# Antibody variants against a carboxypeptidase regulatory-like domain

The target was a carboxypeptidase regulatory-like domain-containing protein from Hyphomicrobiales.

Target sequence: MSDERILHHGRVTDRHGAGVGNALVYVVQGTASTPEIAVKCDAAGHFRLALPPGHFRIEARSMAGAIGATEFEASRDDERIAIILDE

Starting antibody Fv, numbered sequentially along each chain: VH: QVQLQQSGPRLVRPSQTLSLTCAISGDSVSNSNTYWSWIRQSPSRGLEWLGRTYYSFGWRNKYAVSVESRITVNPDTSRNQFTLQLNSVTPEDTALYYCARSYGRAALRAYFDYWGQGTLVTVSS VL: QSALTQPASVSGSPGQSITISCTGTSSDDVIIELVHWYQQHPDKAPKVLLYEVSKRPSGVSSRFSGSKSGNTASLTISGLQAEDQADYHCQSILFNYRLVFGGGTKLTVL

Predicted starting complex, target first:
Amino acid sequence: MSDERILHHGRVTDRHGAGVGNALVYVVQGTASTPEIAVKCDAAGHFRLALPPGHFRIEARSMAGAIGATEFEASRDDERIAIILDE
Amino acid sequence: QVQLQQSGPRLVRPSQTLSLTCAISGDSVSNSNTYWSWIRQSPSRGLEWLGRTYYSFGWRNKYAVSVESRITVNPDTSRNQFTLQLNSVTPEDTALYYCARSYGRAALRAYFDYWGQGTLVTVSS
Amino acid sequence: QSALTQPASVSGSPGQSITISCTGTSSDDVIIELVHWYQQHPDKAPKVLLYEVSKRPSGVSSRFSGSKSGNTASLTISGLQAEDQADYHCQSILFNYRLVFGGGTKLTVL
């Protein structure tokens, strides 16, 4: 019952708040099983990721190799994932 | 220092199961950020990744589409090893088989940093 | 048929630079940012040279460098030496986490 996945919207931005297009987004680890699937952001840095309830570390990587990560608490509600690249 | 030692038969008859073992020293098959694969090499196909197992909140497996109906990769934590079973082999499965560890903060980013010595397996009547 | 294409062979003379390409057959399947390169001498297992396109593990000579453009990753070997004569393999990952190798490139040092 509690393994239902909810589609969570998110955005990858640089340190100045600009969206980073075509960034790669993927789950590093978490408290529940997730599909082994990477997603690519649109041109404005938006993405969607299906997650069950739990706590997850999510990483993003730009085409130029800049990396950022966030700790995200996924719930039954649609919550927005924000990832800021470190450089 | 991590070392991977392979063992298993070198001659297998068509339609039977190919079984190989990779024993690990200097690391644990259940360590985080490490991923355990079987890879084979032949003149006609080059290097071919077959599948992997790793531990992340339970054991996880992924297999190449070309073999996924016939392959099983199993960890064995008590012996610190992992195995390949490839069912229903044909002469096209003749190859040099490697086990390999890959390493990375995420499975997606991992690269192969340690390889076994290789086992040449011939599938023939 | 591999999702990564490499030339079958390349050659060069000592002291020259050479480049080996690795091209994804579909940019929707192959993650070109995550190409890794391996060197394989005869009768030996492959050994990692570069990971994530251009990162060099400790102990690998700076003569080996990597880059990418579009859907192609490239390995460049500068100052060719006889010991560089080997097979070179690129490897990447698909969006569904399945791994793929290129067909391999035999480098001959003349």

Every structure and binding outcome here was predicted by computation, and none was measured.

## The light-chain loops and CDR-H2

Light-chain Y97L likely made the antibody a far looser binder than the starting design. In CDR-L3, Tyr97 had rested against the target's Glu36, Ile37 and Ala38, and with leucine no reliable complex emerged. The broad ring may be needed to cover that loop. The start remained the current lead, to be replaced only by a better candidate.

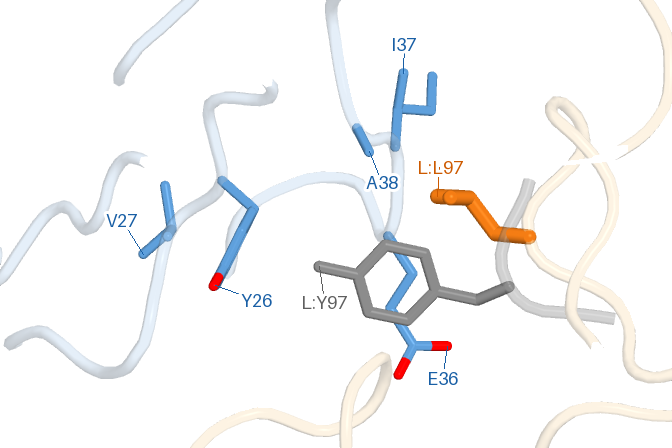
Light-chain Y97L overlaid on the earlier pose, with the old side chain gray, the new one orange and target residues, including Glu36, Ile37 and Ala38, blue. Here and below, any dashes link polar atoms that lie close in one sampled model; a bond that most other predictions lack is treated as absent in the text.

When light-chain I31Y went in, predicted affinity fell sharply. Ile31, in CDR-L1, had made a hydrophobic contact with the target's Leu24. The candidate could not be placed with confidence, perhaps because tyrosine fitted that spot poorly.

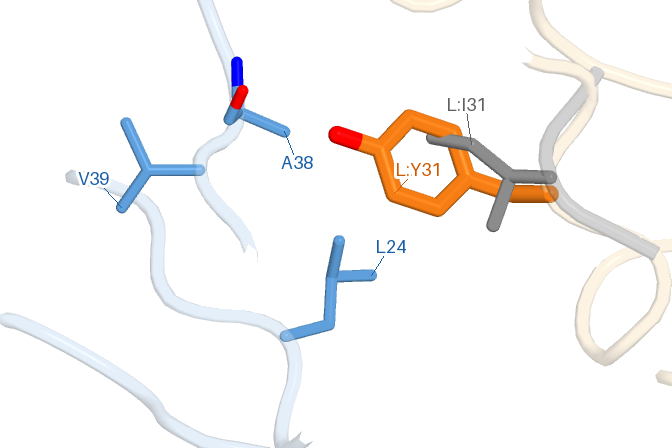
Light-chain I31Y overlaid near target Leu24, Ala38 and Val39.

Next to the current lead, the heavy-chain Y54W candidate was predicted to bind far worse. Tyr54, in CDR-H2, had both leaned on the target's Glu36 and hydrogen-bonded to it. Tryptophan is larger and lacks the hydroxyl, which may explain why the binding geometry became uncertain.

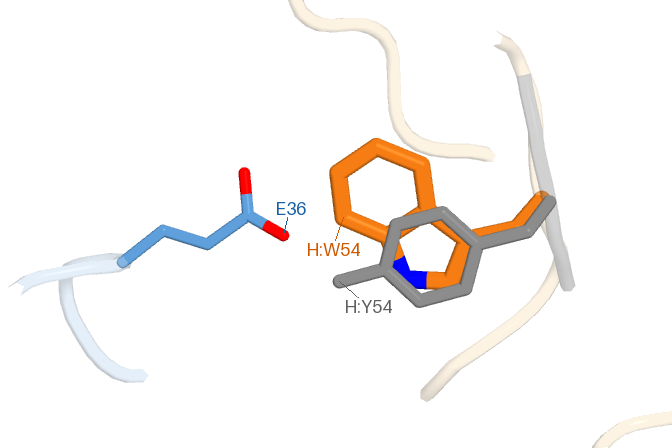
Heavy-chain Y54W overlaid near target Glu36.

Light-chain I31L likely loosened binding greatly. The contact with target Leu24 gave way to an unreliable model, although leucine matches isoleucine in size and greasiness. That suggests the branching of the side chain mattered.

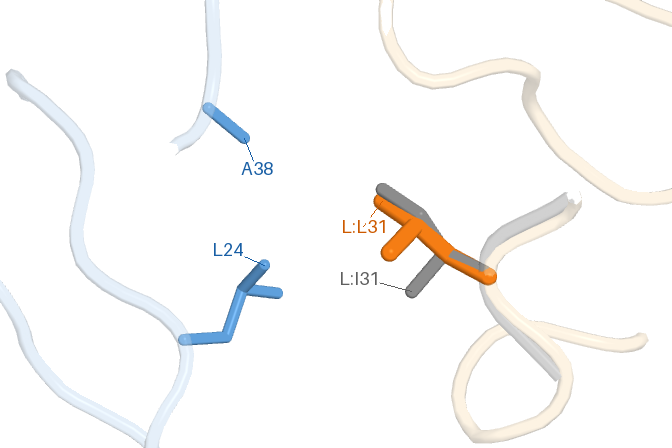
Light-chain I31L overlaid near target Leu24 and Ala38.

With light-chain I31D, computed affinity dropped steeply. Aspartate offered a charge where target Leu24 had met a hydrocarbon, and no dependable pose resulted. All three replacements pointed to a need for isoleucine's particular nonpolar shape.

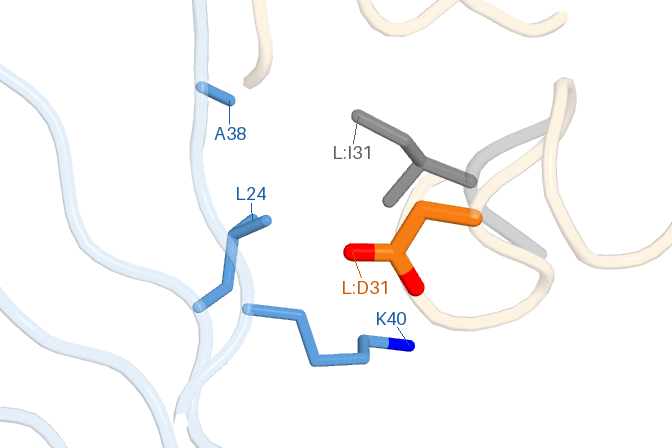
Light-chain I31D overlaid near target Leu24, Ala38 and Lys40.

Compared with the current lead, light-chain E33K was expected to bind much worse. Glu33, in CDR-L1, had only grazed the target's Lys40, Arg61 and Met63, yet the lysine candidate found no convincing placement. Repulsion from those two basic residues is a plausible cause.

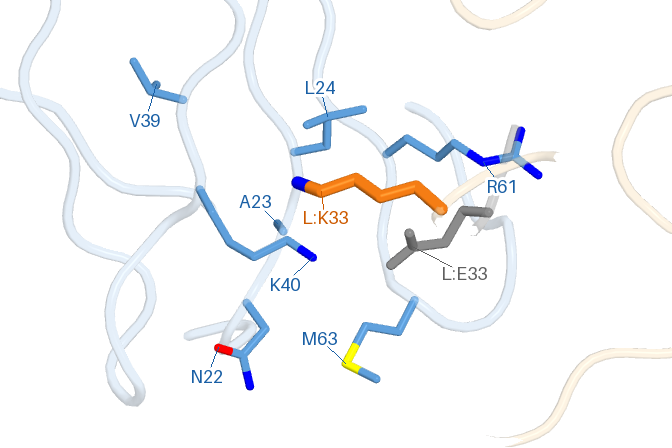
Light-chain E33K overlaid near target Lys40, Arg61 and Met63.

Light-chain E52D likely produced a much looser binder. Glu52, in CDR-L2, had formed a salt bridge with the target's Arg61, and the mutation left the complex in doubt. Aspartate keeps the charge but is one carbon shorter, so reach was probably the problem.

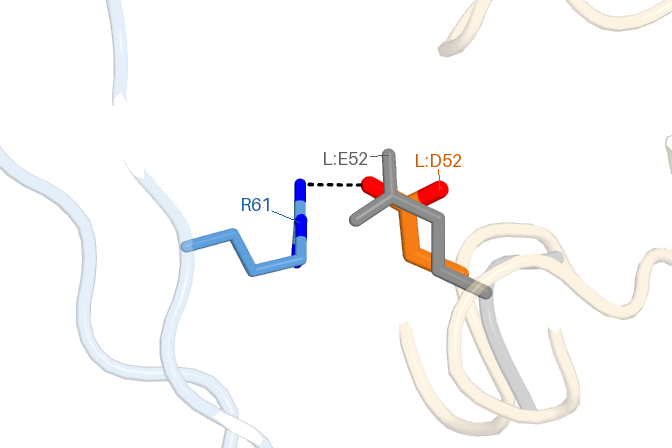
Light-chain E52D beside target Arg61.

Putting in heavy-chain R52L sent predicted affinity far down. Arg52, in CDR-H2, had formed a salt bridge with the target's Glu36. Leucine cannot pair with a carboxylate, which may be why no trustworthy arrangement appeared.

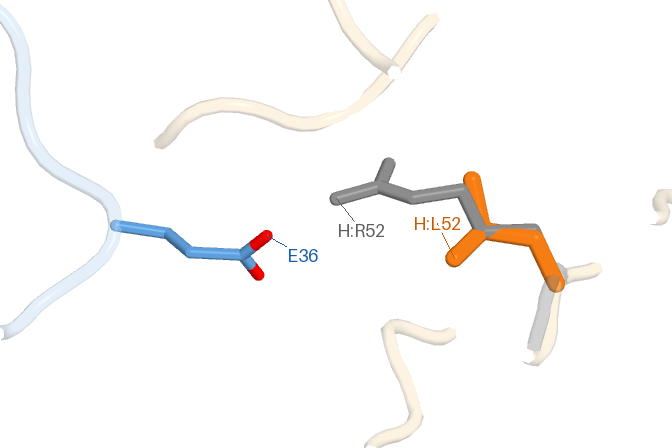
Heavy-chain R52L overlaid near target Glu36.

Against the current lead, light-chain N96H was modelled as binding far worse. Asn96, in CDR-L3, had merely brushed the target's Glu36, and the histidine candidate had no well-defined pose. So faint a contact does not explain the loss.

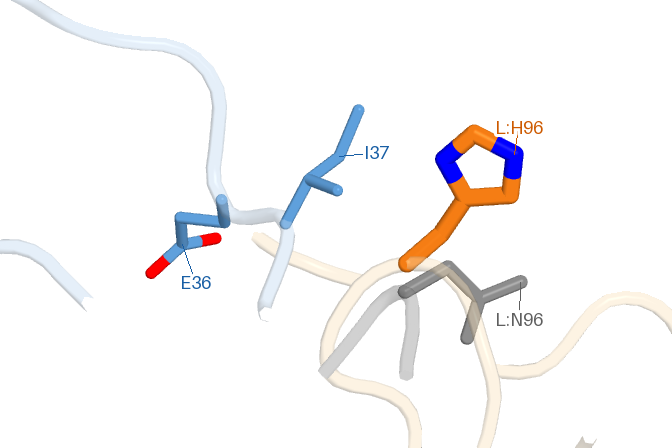
Light-chain N96H overlaid near target Glu36 and Ile37.

## The light chain around target Ala38, Lys40 and Arg61

Light-chain F95L likely made the antibody a tighter binder, and this candidate became the current lead. Phe95, in CDR-L3, had touched the target's Leu24, Ala38 and Lys40, with a backbone-to-backbone hydrogen bond to Ala38. Leucine kept only the bond and the packing at Ala38.

The smaller side chain may have let its neighbours settle more comfortably. Consistent with that, light-chain Glu33 formed a salt bridge with target Lys40 in the new lead.

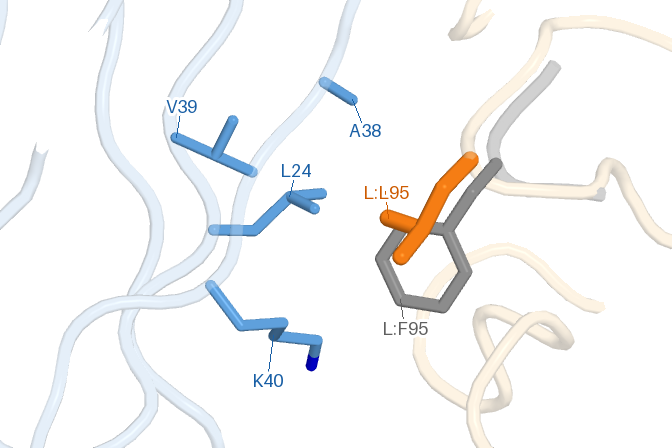
Light-chain F95L beside target Leu24, Ala38 and Lys40.

When light-chain E33P was added, predicted affinity fell. Proline lay against the target's Arg61 but gave up the salt bridge to Lys40, and heavy-chain Arg109 lost its contact with target Tyr26. The new packing apparently did not repay those losses.

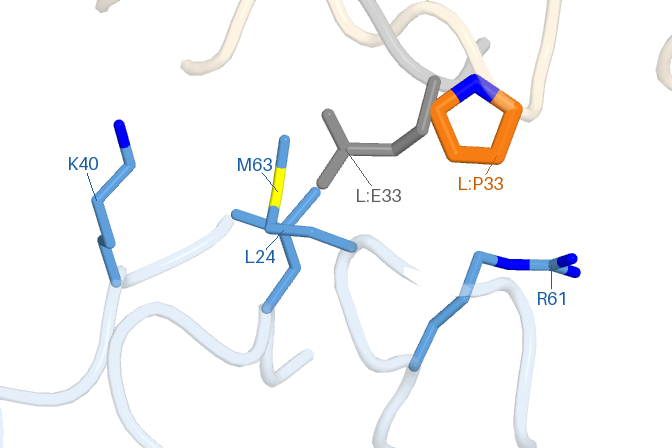
Light-chain E33P beside target Lys40, Arg61 and Met63.

Next to the current lead, light-chain E33K, now on the F95L background, was predicted to bind far worse. It swapped the acidic partner of target Lys40 for a like charge, and the antibody could not be reliably positioned. Reversing this charge seemed costlier than removing it.

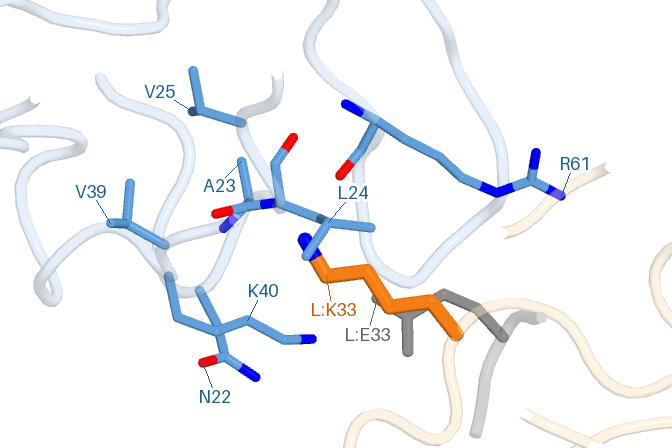
Light-chain E33K overlaid near target Leu24, Lys40 and Arg61.

Light-chain L95A likely weakened binding severely. Leu95 had nestled against the target's Ala38, whereas alanine yielded no credible complex. Alanine can make the same backbone hydrogen bond, so the missing ingredient was probably the hydrophobic bulk that leucine and phenylalanine both supplied.

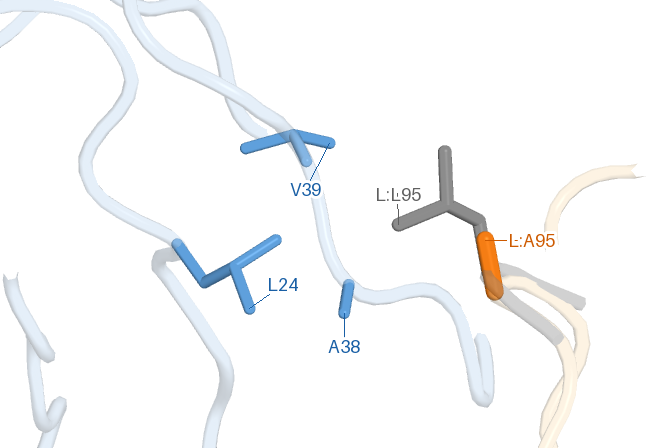
Light-chain L95A beside target Leu24, Ala38 and Val39.

With light-chain L34D, computed affinity fell a long way. Leu34, in CDR-L1, had lightly touched the target's Leu24 and Arg61. Aspartate formed a salt bridge with Arg61, and light-chain Asp28 gained one with target Lys40. However, light-chain Glu33 lost its own bridge to Lys40, and heavy-chain Arg109 came off target Tyr26. This rearrangement, plus the cost of stripping water from a carboxylate, may have outweighed the new pairs.

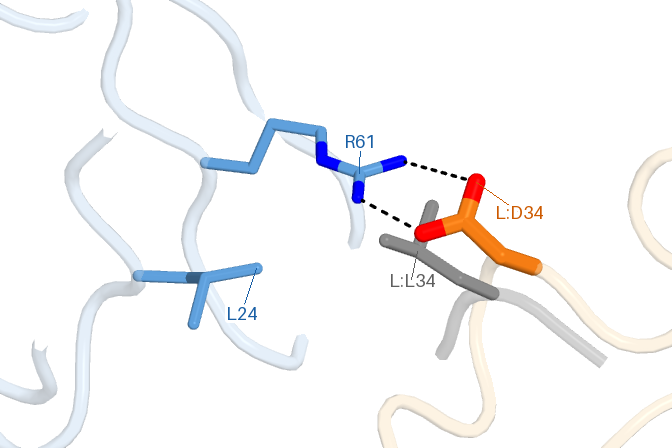
Light-chain L34D beside target Leu24 and Arg61.

## CDR-L3 and CDR-H3

Compared with the current lead, light-chain L94T was predicted to bind better, and it was carried forward alongside F95L. Neither leucine nor threonine at this CDR-L3 position touched the target consistently, so the contacts do not explain the gain. An effect on loop shape is one possibility.

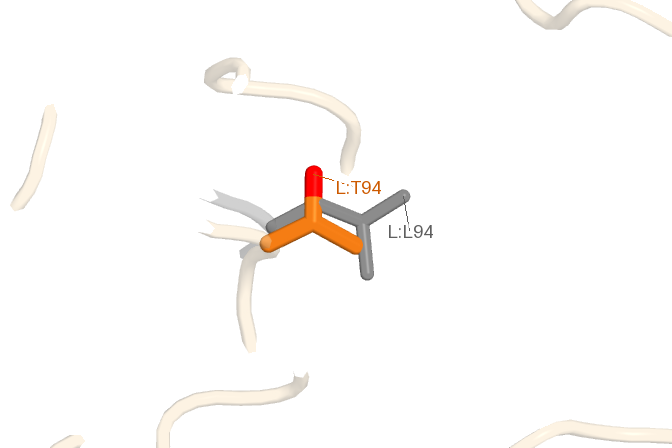
Light-chain L94T, with no target residue close enough to draw.

Heavy-chain R109V likely tightened binding, and it joined the current lead. Arg109, in CDR-H3, had rested on the target's Tyr26 and paired with Glu59, but it also sat near the positively charged Arg61. Valine kept the Tyr26 contact without any charge.

Heavy-chain Arg105 took over the salt bridge to target Glu59, trading its closeness to target Arg57 for closeness to Arg61. One arginine may suit this partly basic surface better than two.

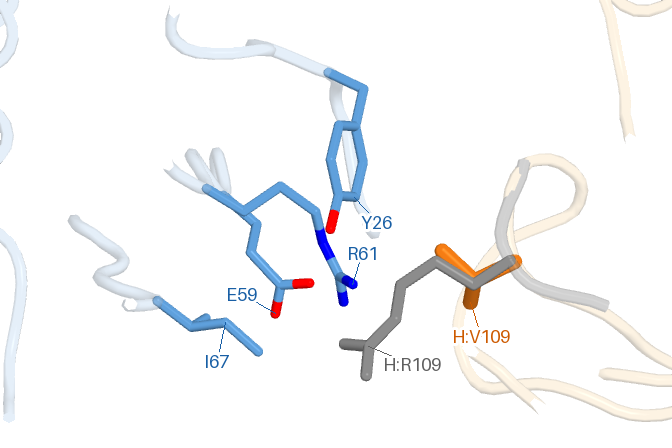
Heavy-chain R109V beside target Tyr26, Glu59 and Arg61.

When heavy-chain L108G went in, predicted affinity plunged. Leu108, in CDR-H3, had packed against the target's Tyr26 and Ala38, while glycine made no lasting contact. Heavy-chain Ala106 also lost its packing against target Val28, as did heavy-chain Arg60 against target Glu36. Glycine probably removed a hydrophobic anchor and made the loop floppier.

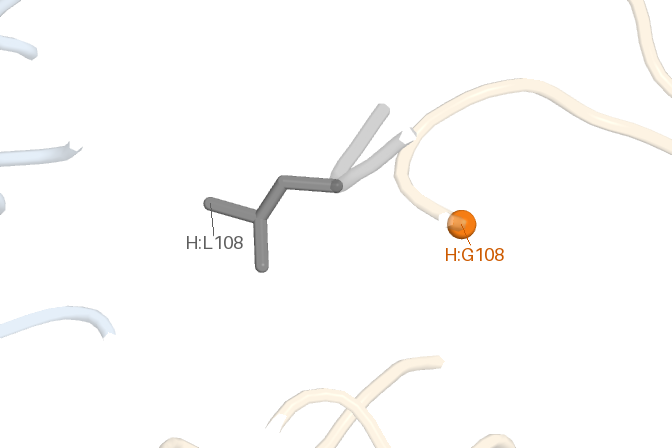
Heavy-chain L108G, with the old binder laid onto the new pose and no target residue close enough to draw.

Next to the current lead, the light-chain Y97M candidate was expected to bind much worse. Methionine still reached the target's Glu36 and Ile37, but not Ala38. Heavy-chain Lys62 lost a salt bridge to target Glu36 and light-chain Leu34 slipped off target Leu24, although light-chain Glu33 gained a contact with target Met63. As with leucine, a non-aromatic side chain seemed a poor substitute for tyrosine.

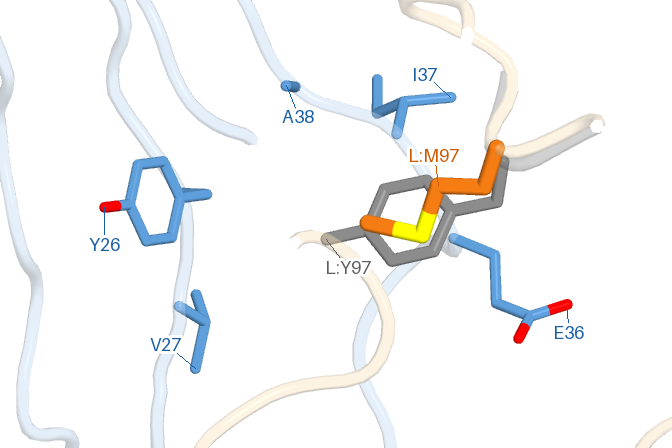
Light-chain Y97M beside target Glu36, Ile37 and Ala38.

## The whole interface

The best design combined light-chain F95L and L94T with heavy-chain R109V, and was predicted to bind far better than the start.

Final sequence: VH: QVQLQQSGPRLVRPSQTLSLTCAISGDSVSNSNTYWSWIRQSPSRGLEWLGRTYYSFGWRNKYAVSVESRITVNPDTSRNQFTLQLNSVTPEDTALYYCARSYGRAALVAYFDYWGQGTLVTVSS VL: QSALTQPASVSGSPGQSITISCTGTSSDDVIIELVHWYQQHPDKAPKVLLYEVSKRPSGVSSRFSGSKSGNTASLTISGLQAEDQADYHCQSITLNYRLVFGGGTKLTVL

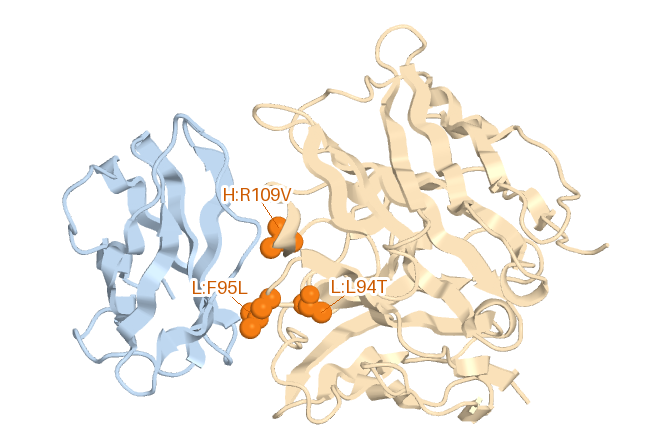
The final complex, with the target pale blue, the binder pale orange and side chains that differ from the start as orange spheres.

The predictions favored surrounding the target's Glu36 with positive charges and hydrogen-bond donors: heavy-chain Arg52, Tyr54 and Lys62. The target's Lys40 and Arg61 called for glutamates at light-chain positions 33 and 52, respectively.

Across the target's Leu24, Tyr26, Ile37 and Ala38, the models preferred closely fitted hydrophobic or aromatic side chains: light-chain Ile31, Leu95 and Tyr97, and heavy-chain Leu108 and Val109. Just outside the contact surface, they favored threonine over leucine at light-chain position 94.

The predictions argued against trimming the leucine anchors to alanine or glycine and, in the light chain, against lysine or proline at 33, aspartate at 34 and histidine at 96. Even conservative mutations such as light-chain I31L and E52D or heavy-chain Y54W carried large predicted costs, so this target appeared to want the shape and reach of a side chain matched as well as its chemistry.